# Mutating a nanobody against Synpcc7942_1027

The target is the putative regulatory protein Synpcc7942_1027 from Synechococcus elongatus.

Target sequence: MAQALLNAGFGNFVAADRLIAIVSPDSAPIRRTVSEARERGQLVDVTCGRRTKAVLIADSGHVILSALQPETIAGRILNSRGDLSGA

Starting nanobody (VHH), numbered sequentially rather than by an antibody scheme: QLQLVESGGGLVQAGGSMRLSCAASGTISDYLMGWHRQAPGKQRELVARILGGFIDYDDSVKGRFTISRDNTKNTVYLQMNSLKVEDTAVYYCAARPKSRLVYFRNEADYWGQGTQVTVSS

Structure prediction before any mutation:
């Protein structure tokens, strides 16, 4: 099956089928998750220097930082998986 | 190793058209294929990329350039219309395996040698 690709900001695309969570960076547990991913070499930053607005967690344990709102990313995933307008 | 060979570059007047070809040494269906370009004094930047039905264009070329592929020839094309002097660059074919978690805009695993496109006014 072809893998759906999600623009996570600035033309940096993520394999949507590999994402298990999309969360806000605004809590202490998520900030710790980000810090731990960075220390183990599994942090992927696609914000291009903008403020992080979403934290994407992958099935591999990678953590991806995006400057897109969580709702925007979730909407793109639903559109890629849903029966919308011939998608 | 996937090998990529570009062809079709040359000199063209502004407003003109040109088609680039990229011949791959193997099956391209398992790769995100793309075109990047590097203008004098600038960094290499994405132009267009394709994987199956997924197609992505840089805003600077949207509506003027069309990426396509021919699976029977393992070849990717870039049709460039309404060319501008700003499109002058070395154009590189690029490939990245489709099993990646993240596809960074300007990165690839395999690159061709490049083909020069010069747009004169």
């Amino acid at each position: 099956m072809a893998q759906a690709l999600l623009n996570a900001g600035f033309g940096n695309f993520v394999a949507a089928d590999r994402l298990i969570a999309i969360v806000s960076p605004d809590s202490a547990p998520i900030r710790r998750t980000v810090s731990e991913a960075r220390e183990r070499g599994q942090l992927v930053d696609v914000t291009c220097g903008r403020r992080t607005k979403a934290v994407l967690i992958a099935d591999s344990g990678h953590v991806i930082l995006s400057a897109l709102q969580p709702e925007t990313i979730a909407g793109r995933i639903l559109n890629s998986r849903g029966d919308l307008s011939g998608a | 190793q996937l090998q990529l060979v570009e062809s079709g570059g040359g000199l063209v007047q502004a407003g003109g058209s040109m088609r680039l070809s990229c011949a791959a040494s193997g099956t391209i269906s398992d790769y995100l294929m793309g075109w990047h370009r590097q203008a004098p004094g600038k960094q290499r930047e994405l132009v267009a990329r394709i994987l199956g039905g997924f197609i992505d264009y840089d805003d600077s070329v949207k509506g003027r350039f069309t990426i396509s592929r021919d699976n029977t020839k393992n070849t990717v094309y870039l049709q460039m219309n309404s060319l501008k002097v700003e499109d002058t660059a070395v154009y590189y074919c690029a490939a990245r395996p489709k099993s990646r978690l993240v596809y960074f805009r300007n990165e690839a695993d395999y690159w061709g040698q490049g083909t020069q496109v010069t747009v004169s006014s």

Nothing here is measured in a lab: every structure and every effect is a computed prediction.

## Design 1: V102R

The CDR3 mutation V102R is predicted to destabilize the complex severely. In the starting nanobody, V102 rests against target V44 and I64, two aliphatic side chains on strands. With arginine there, the binder has no reliable placement on the target, so its new contacts cannot be trusted. A long, charged side chain is probably a poor match for this nonpolar patch. The starting sequence remains the template, the best design so far and the one on which the next is built.

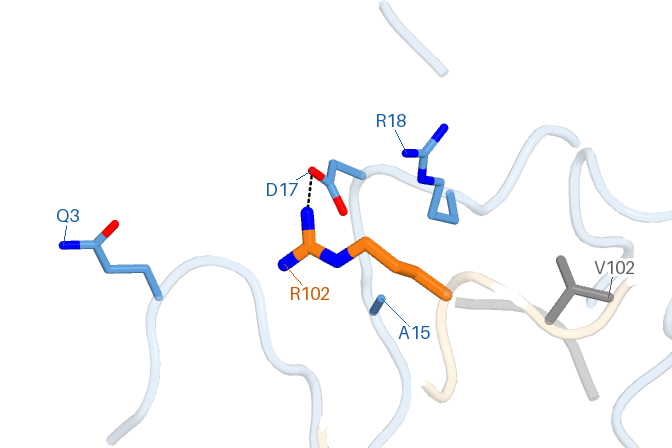
V102R with target Q3, A15, D17 and R18, the old binder overlaid on the new pose; close-ups show the old side chain in gray, the new one in orange and target residues in blue. Here and below, any dashes link polar atoms that lie close in one sampled model; the text counts only contacts that most of the models share.

## Design 2: L32V

With L32V, in CDR1, predicted binding is essentially unchanged. Neither leucine nor valine makes a consistent contact with the target, which may be why the swap matters so little. Nearby contacts shuffle: for example, binder L51 gains target F13 while binder R49 loses it. The template keeps L32.

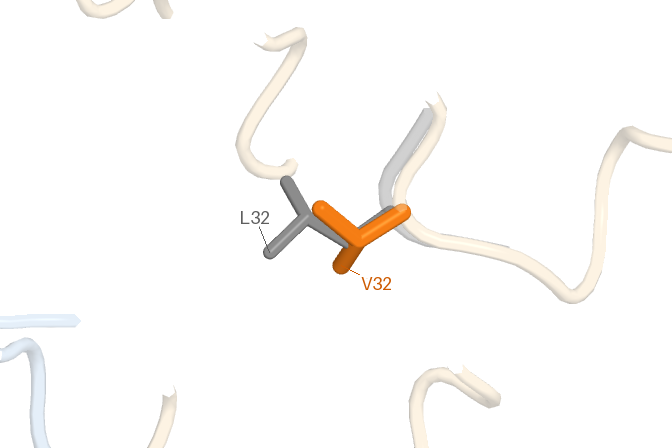
L32V, with no target residue near enough to draw.

## Design 3: F54S/F104S

Predicted binding is weaker after F54S/F104S. In the template, F54 of CDR2 lies against target L5 and F13, and F104 of CDR3 covers target V44 and V46. The double mutant cannot be placed with confidence. Small, polar serines would leave both nonpolar patches less covered, a plausible cause, but this design cannot divide the cost between the two mutations. Neither is kept.

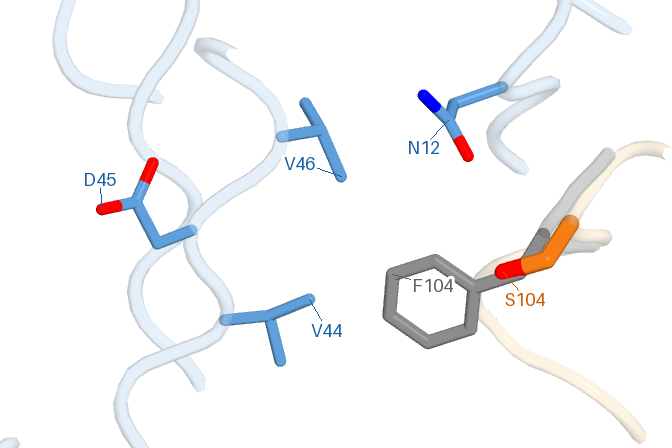
F104S beside target N12, V44, D45 and V46.

## Design 4: S99Q/V102F

Together, S99Q/V102F make predicted binding much weaker. Binder S99 only grazes target R18, whereas V102 sits against target V44 and I64, and the mutant's pose is too uncertain to read. Phenylalanine is hydrophobic like valine, but its ring may be too bulky for the space. That remains a guess, because position 99 changes at the same time. The template stands.

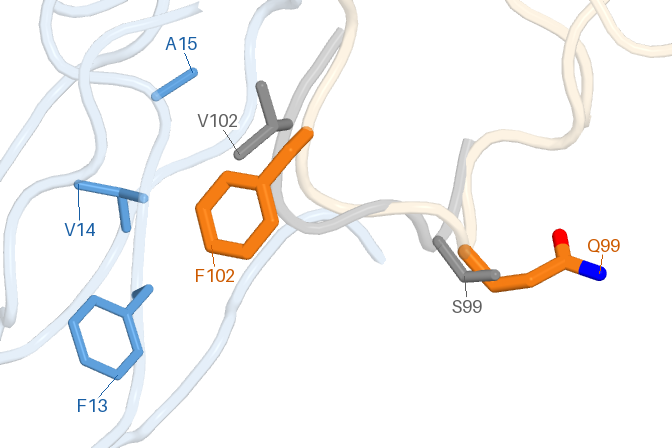
S99Q/V102F with target F13, V14 and A15, the old binder overlaid on the new pose.

## Design 5: F104P

F104P leaves predicted binding about where it was. The phenylalanine's contacts with target V44 and V46 disappear, and proline merely brushes target G11 and N12. Meanwhile binder F54 picks up target L84, and binder V102 picks up target V14. These gains, or a stiffening of the loop by proline, may offset the loss. An aromatic ring at 104 therefore appears dispensable, but with no net gain the template keeps F104.

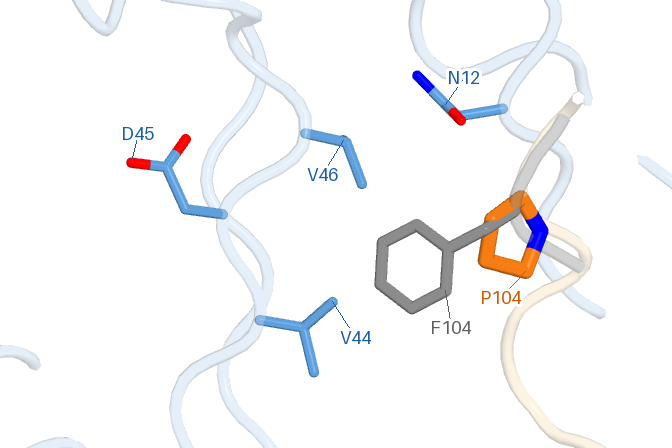
F104P near target N12, V44, D45 and V46.

## Design 6: R105F

R105F is predicted to destabilize the complex greatly. Binder R105 forms a backbone hydrogen bond with target N12, and the phenylalanine variant finds no dependable pose. Since phenylalanine has the same backbone groups, that bond alone does not explain the result. Arginine's charge or flexibility may help CDR3 lie correctly, and R105 stays.

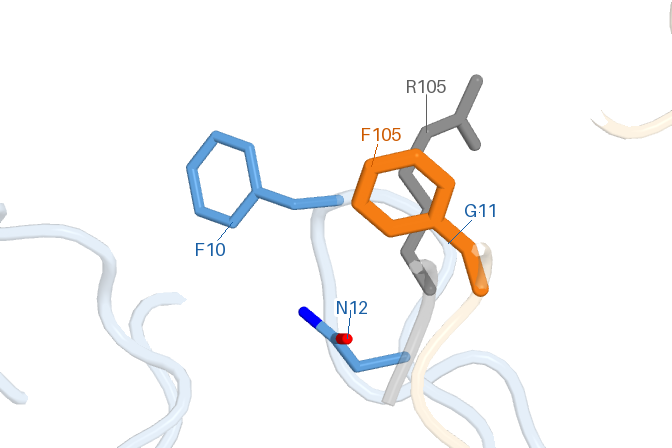
R105F next to target F10, G11 and N12.

## Design 7: G52S/S99D

G52S/S99D is predicted to stabilize the complex greatly. In CDR2, G52 has no lasting target contact, and serine only brushes target A2. In CDR3, D99 keeps the light touch that S99 has on target R18 and adds one on target Q3. Binder Y103 also stops packing against target F13.

These small shifts do not account for so large a gain. Aspartate's negative charge near target R18 could help, because electrostatic attraction does not need close packing, but this pair alone cannot assign the credit. G52S/S99D becomes the template.

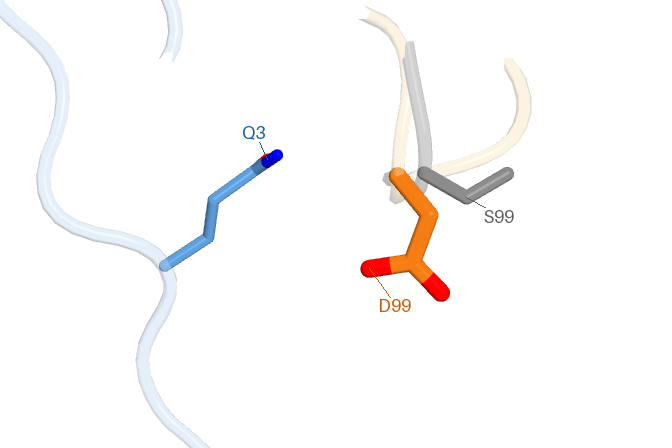
S99D with target Q3.

## Design 8: L101W/F104H

Against the new template, L101W/F104H gives far weaker predicted binding. Binder L101 nestles among target R18, A58, H62 and I64 while its backbone hydrogen-bonds to that of target A15; binder F104 covers target V44 and V46. The mutant has no trustworthy pose. Tryptophan may overfill the leucine's site, and histidine brings polarity to a nonpolar patch. The earlier tolerance of proline at 104 casts suspicion on L101W without isolating it. Both are dropped.

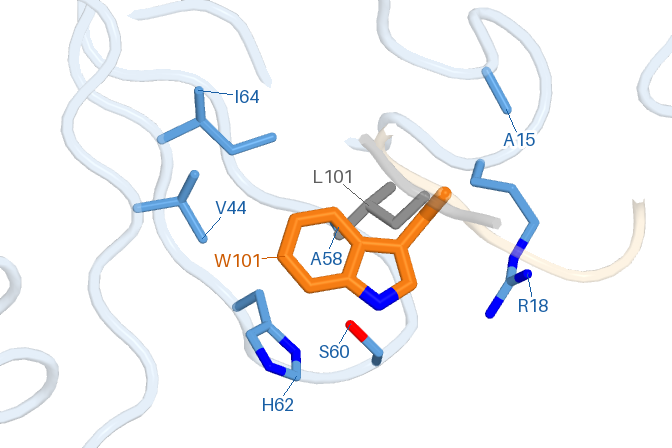
L101W among target A15, R18, V44, A58, S60, H62 and I64.

## Design 9: V102D

Predicted binding becomes far weaker with V102D. The template's valine leans on target V44, whereas the aspartate variant cannot be positioned reliably. Both a positive and a negative residue have now fared badly here. This suggests that the trouble is the cost of stripping water from any charge against a nonpolar surface. V102 is retained.

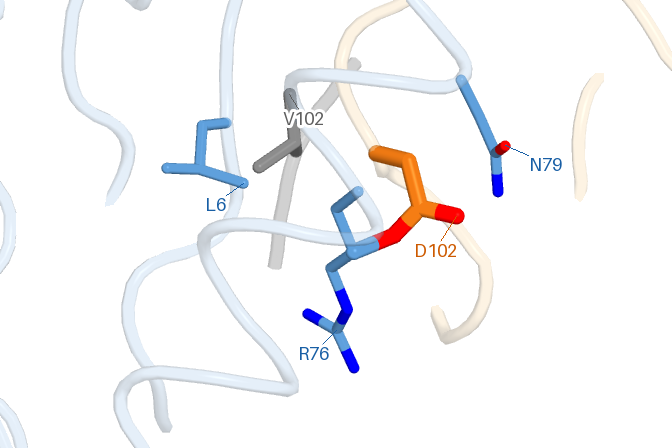
V102D with target L6, R76 and N79, the old binder overlaid on the new pose.

## Design 10: F54I/D56M

The CDR2 pair F54I/D56M is predicted to destabilize the complex strongly. Isoleucine at 54 keeps target F13 but trades target L5 for G82 and L84. Methionine at 56 touches target F13, as aspartate does, and adds target G11. Elsewhere, binder R49 loses its packing against target F13, while binder D30, L51 and V102 gain contacts with target M1, L5 and I64, respectively.

Extra contacts evidently need not mean a better design. The original arrangement around target F13 may simply fit better, though either mutation could be responsible. The template is unchanged.

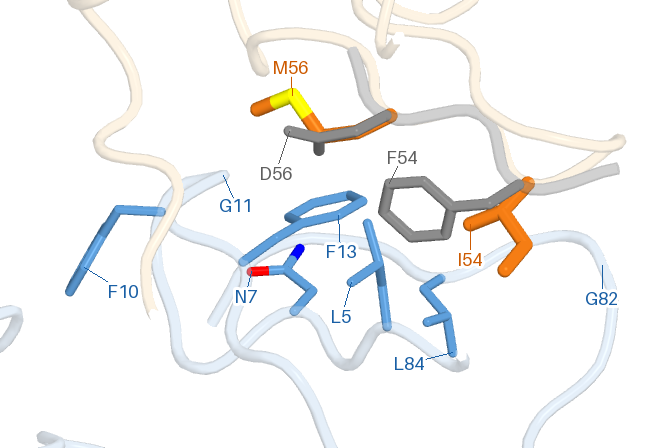
F54I/D56M with target residues including L5, G11, F13, G82 and L84, the old binder overlaid on the new pose.

## Design 11: F54I/R100N

With F54I/R100N, predicted binding is probably weaker. Where binder F54 presses on target L5 and F13, isoleucine only skims F13. Binder N100 preserves the backbone hydrogen bond that R100 makes to target Q3, and binder L51, K98 and Y103 gain packing against target M1 or the L5 and F13 patch. Both designs containing F54I lose that position's contact with target L5, which hints that the ring is useful, but F54I is not tested alone. The pair is set aside.

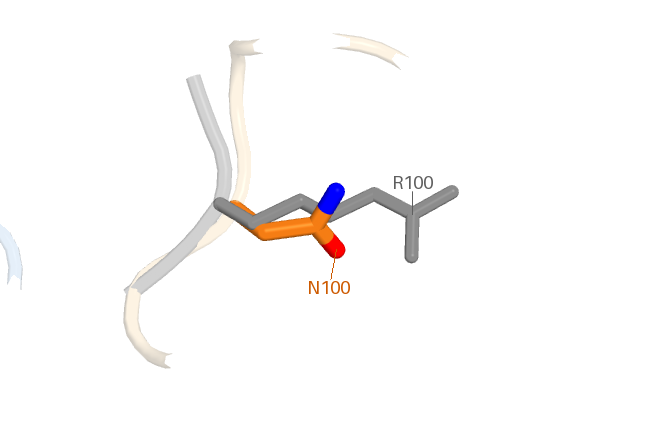
R100N, with no target residue close enough to show.

## Design 12: R49Y

R49Y makes predicted binding much weaker. Binder R49 does two jobs, lying against target F13 and hydrogen-bonding to the backbone of target G11. Tyrosine keeps the F13 contact and adds target L5, but the hydrogen bond is gone. Arginine's long, flexible side chain is well suited to reaching a backbone carbonyl in a loop, and losing that link likely outweighs the added packing, including new contacts by binder L51 and V102. The template keeps R49.

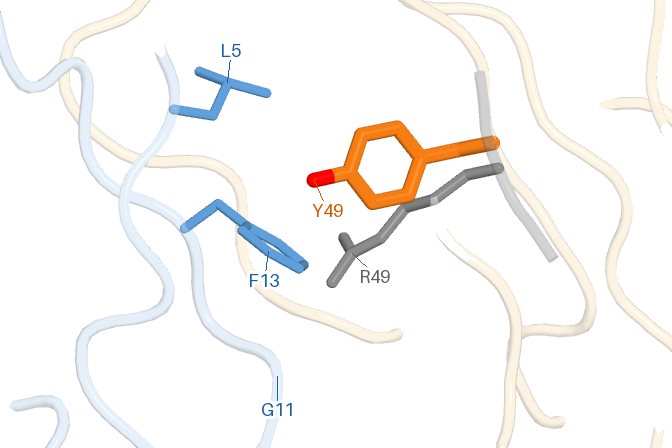
R49Y beside target L5, G11 and F13.

## Design 13: Y103N

Y103N is predicted to destabilize the complex sharply. Binder Y103 hydrogen-bonds to target Q3, lies against target Q3 and L5, and pairs its backbone with that of target F13. With asparagine, no convincing pose emerges. Asparagine could in principle make the same backbone bond, so the tyrosine side chain seems to matter, perhaps by holding this stretch of CDR3 against the target strand. Y103 stays.

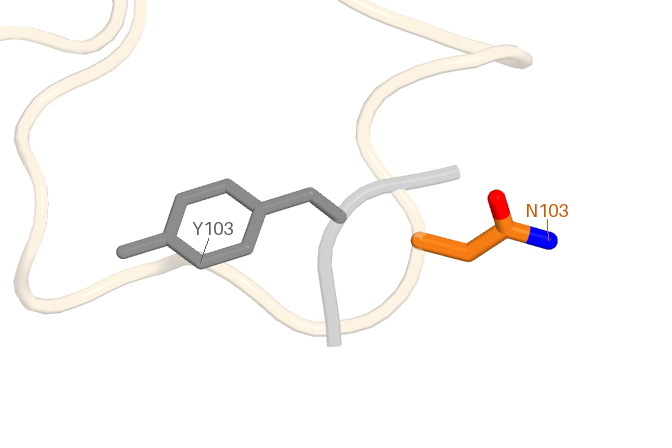
Y103N, the old binder overlaid on the new pose, with no target residue near enough to draw.

## Design 14: L101D

After L101D, predicted binding is far weaker. Leucine fills the site formed by target R18, A58, H62 and I64, while the aspartate variant's placement is unresolved. One might expect an acid to pair with target R18, but the site appears to need nonpolar bulk more than a complementary charge. This single mutation shows that L101 matters in its own right, and it is retained.

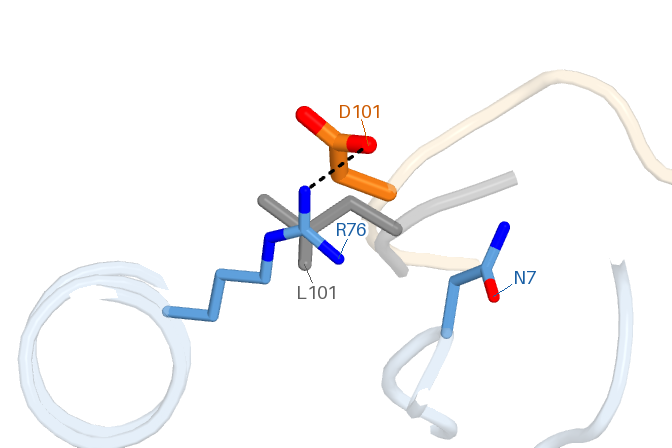
L101D with target N7 and R76, the old binder overlaid on the new pose.

## Design 15: S52G

The reversion S52G gives stronger predicted binding. It removes only a glancing contact with target A2, and glycine makes no steady contact in its place, so the contacts offer no explanation. Glycine may allow a backbone shape that suits the CDR2 turn.

This design becomes the template. It differs from the start only by S99D, so the large predicted gain in design 7 can now be credited to the aspartate.

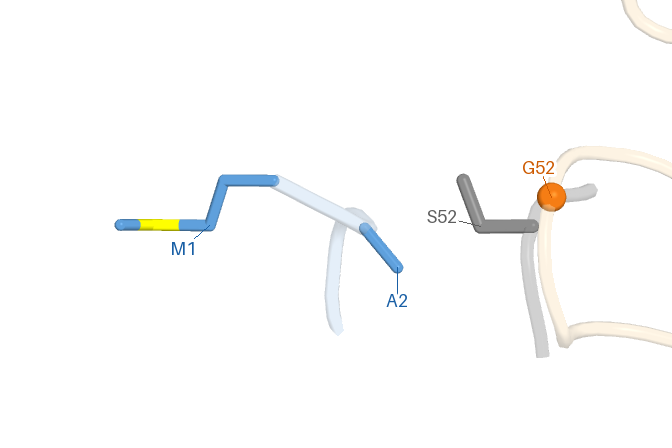
S52G near target M1 and A2.

## Design 16: F104Y

F104Y is predicted to stabilize the complex slightly. Tyrosine covers target V44 and V46 just as phenylalanine does, and no new hydrogen bond to the target appears. The contacts leave the small gain unexplained, although a hydroxyl could be comfortable at a partly exposed position. Y104 joins D99 in the template.

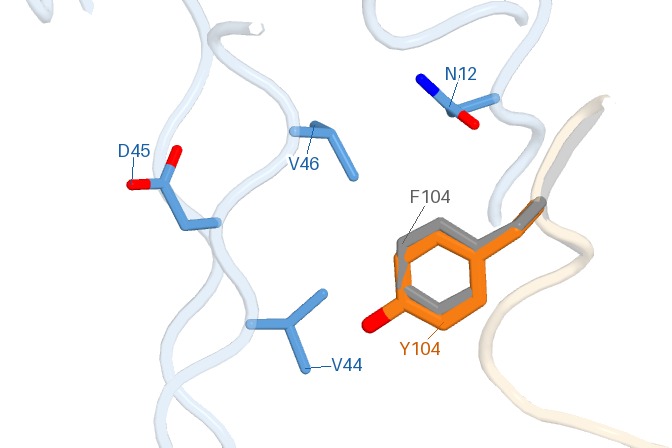
F104Y alongside target N12, V44, D45 and V46.

## Design 17: L101V/Y103T

Predicted binding is much weaker with L101V/Y103T. In the template, L101 occupies the site around target A58 and I64, Y103 meets target Q3 and L5, and their backbones bond to target A15 and F13, respectively. The mutant yields no credible pose. Valine and threonine both favor strand conformations, but they are probably too short to replace the side-chain contacts. Their separate effects are unknown, and neither is carried forward.

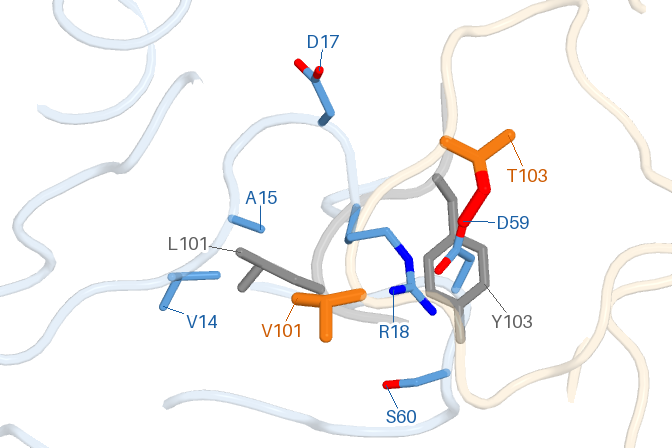
L101V/Y103T with target V14, A15, D17, R18, D59 and S60, the old binder overlaid on the new pose.

## S99D/F104Y and what the target wants

The best design overall is design 16, which carries S99D/F104Y. Its predicted binding is far stronger than that of the starting nanobody, and its interface is modelled with confidence.

Final sequence: QLQLVESGGGLVQAGGSMRLSCAASGTISDYLMGWHRQAPGKQRELVARILGGFIDYDDSVKGRFTISRDNTKNTVYLQMNSLKVEDTAVYYCAARPKDRLVYYRNEADYWGQGTQVTVSS

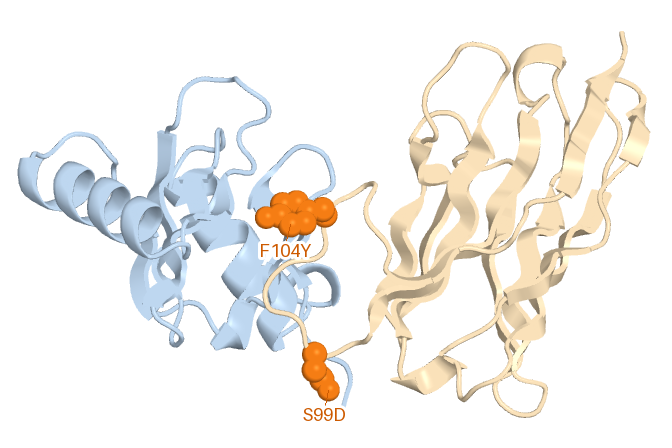
The whole final complex, with the target in pale blue, the binder in pale orange and the S99D/F104Y side chains as orange spheres.

The predictions favor a CDR3 that runs along the target's strand, with binder L101, Y103 and R105 making backbone hydrogen bonds to target A15, F13 and N12. Its side chains matter too. The preferred ones are leucine at 101 for the site around target A58 and I64, a compact nonpolar valine at 102 against target V44, tyrosine at 103 for target Q3 and L5, and arginine rather than phenylalanine at 105. Aspartate at 99 brings the largest predicted gain, possibly through attraction to target R18. Position 104 is more forgiving: tyrosine has a slight edge, and proline is tolerated.

In CDR2, the predictions favor R49 for its hydrogen bond to target G11, and glycine at 52. They also support keeping binder F54 and D56 around target F13, although that evidence comes only from paired mutations.

They disfavor aspartate at 101, either charge at 102, a small polar residue at 103, and the aromatic replacements tried at 49 and 105. Less certainly, they argue against changing the size of the nonpolar side chains at 101 and 102.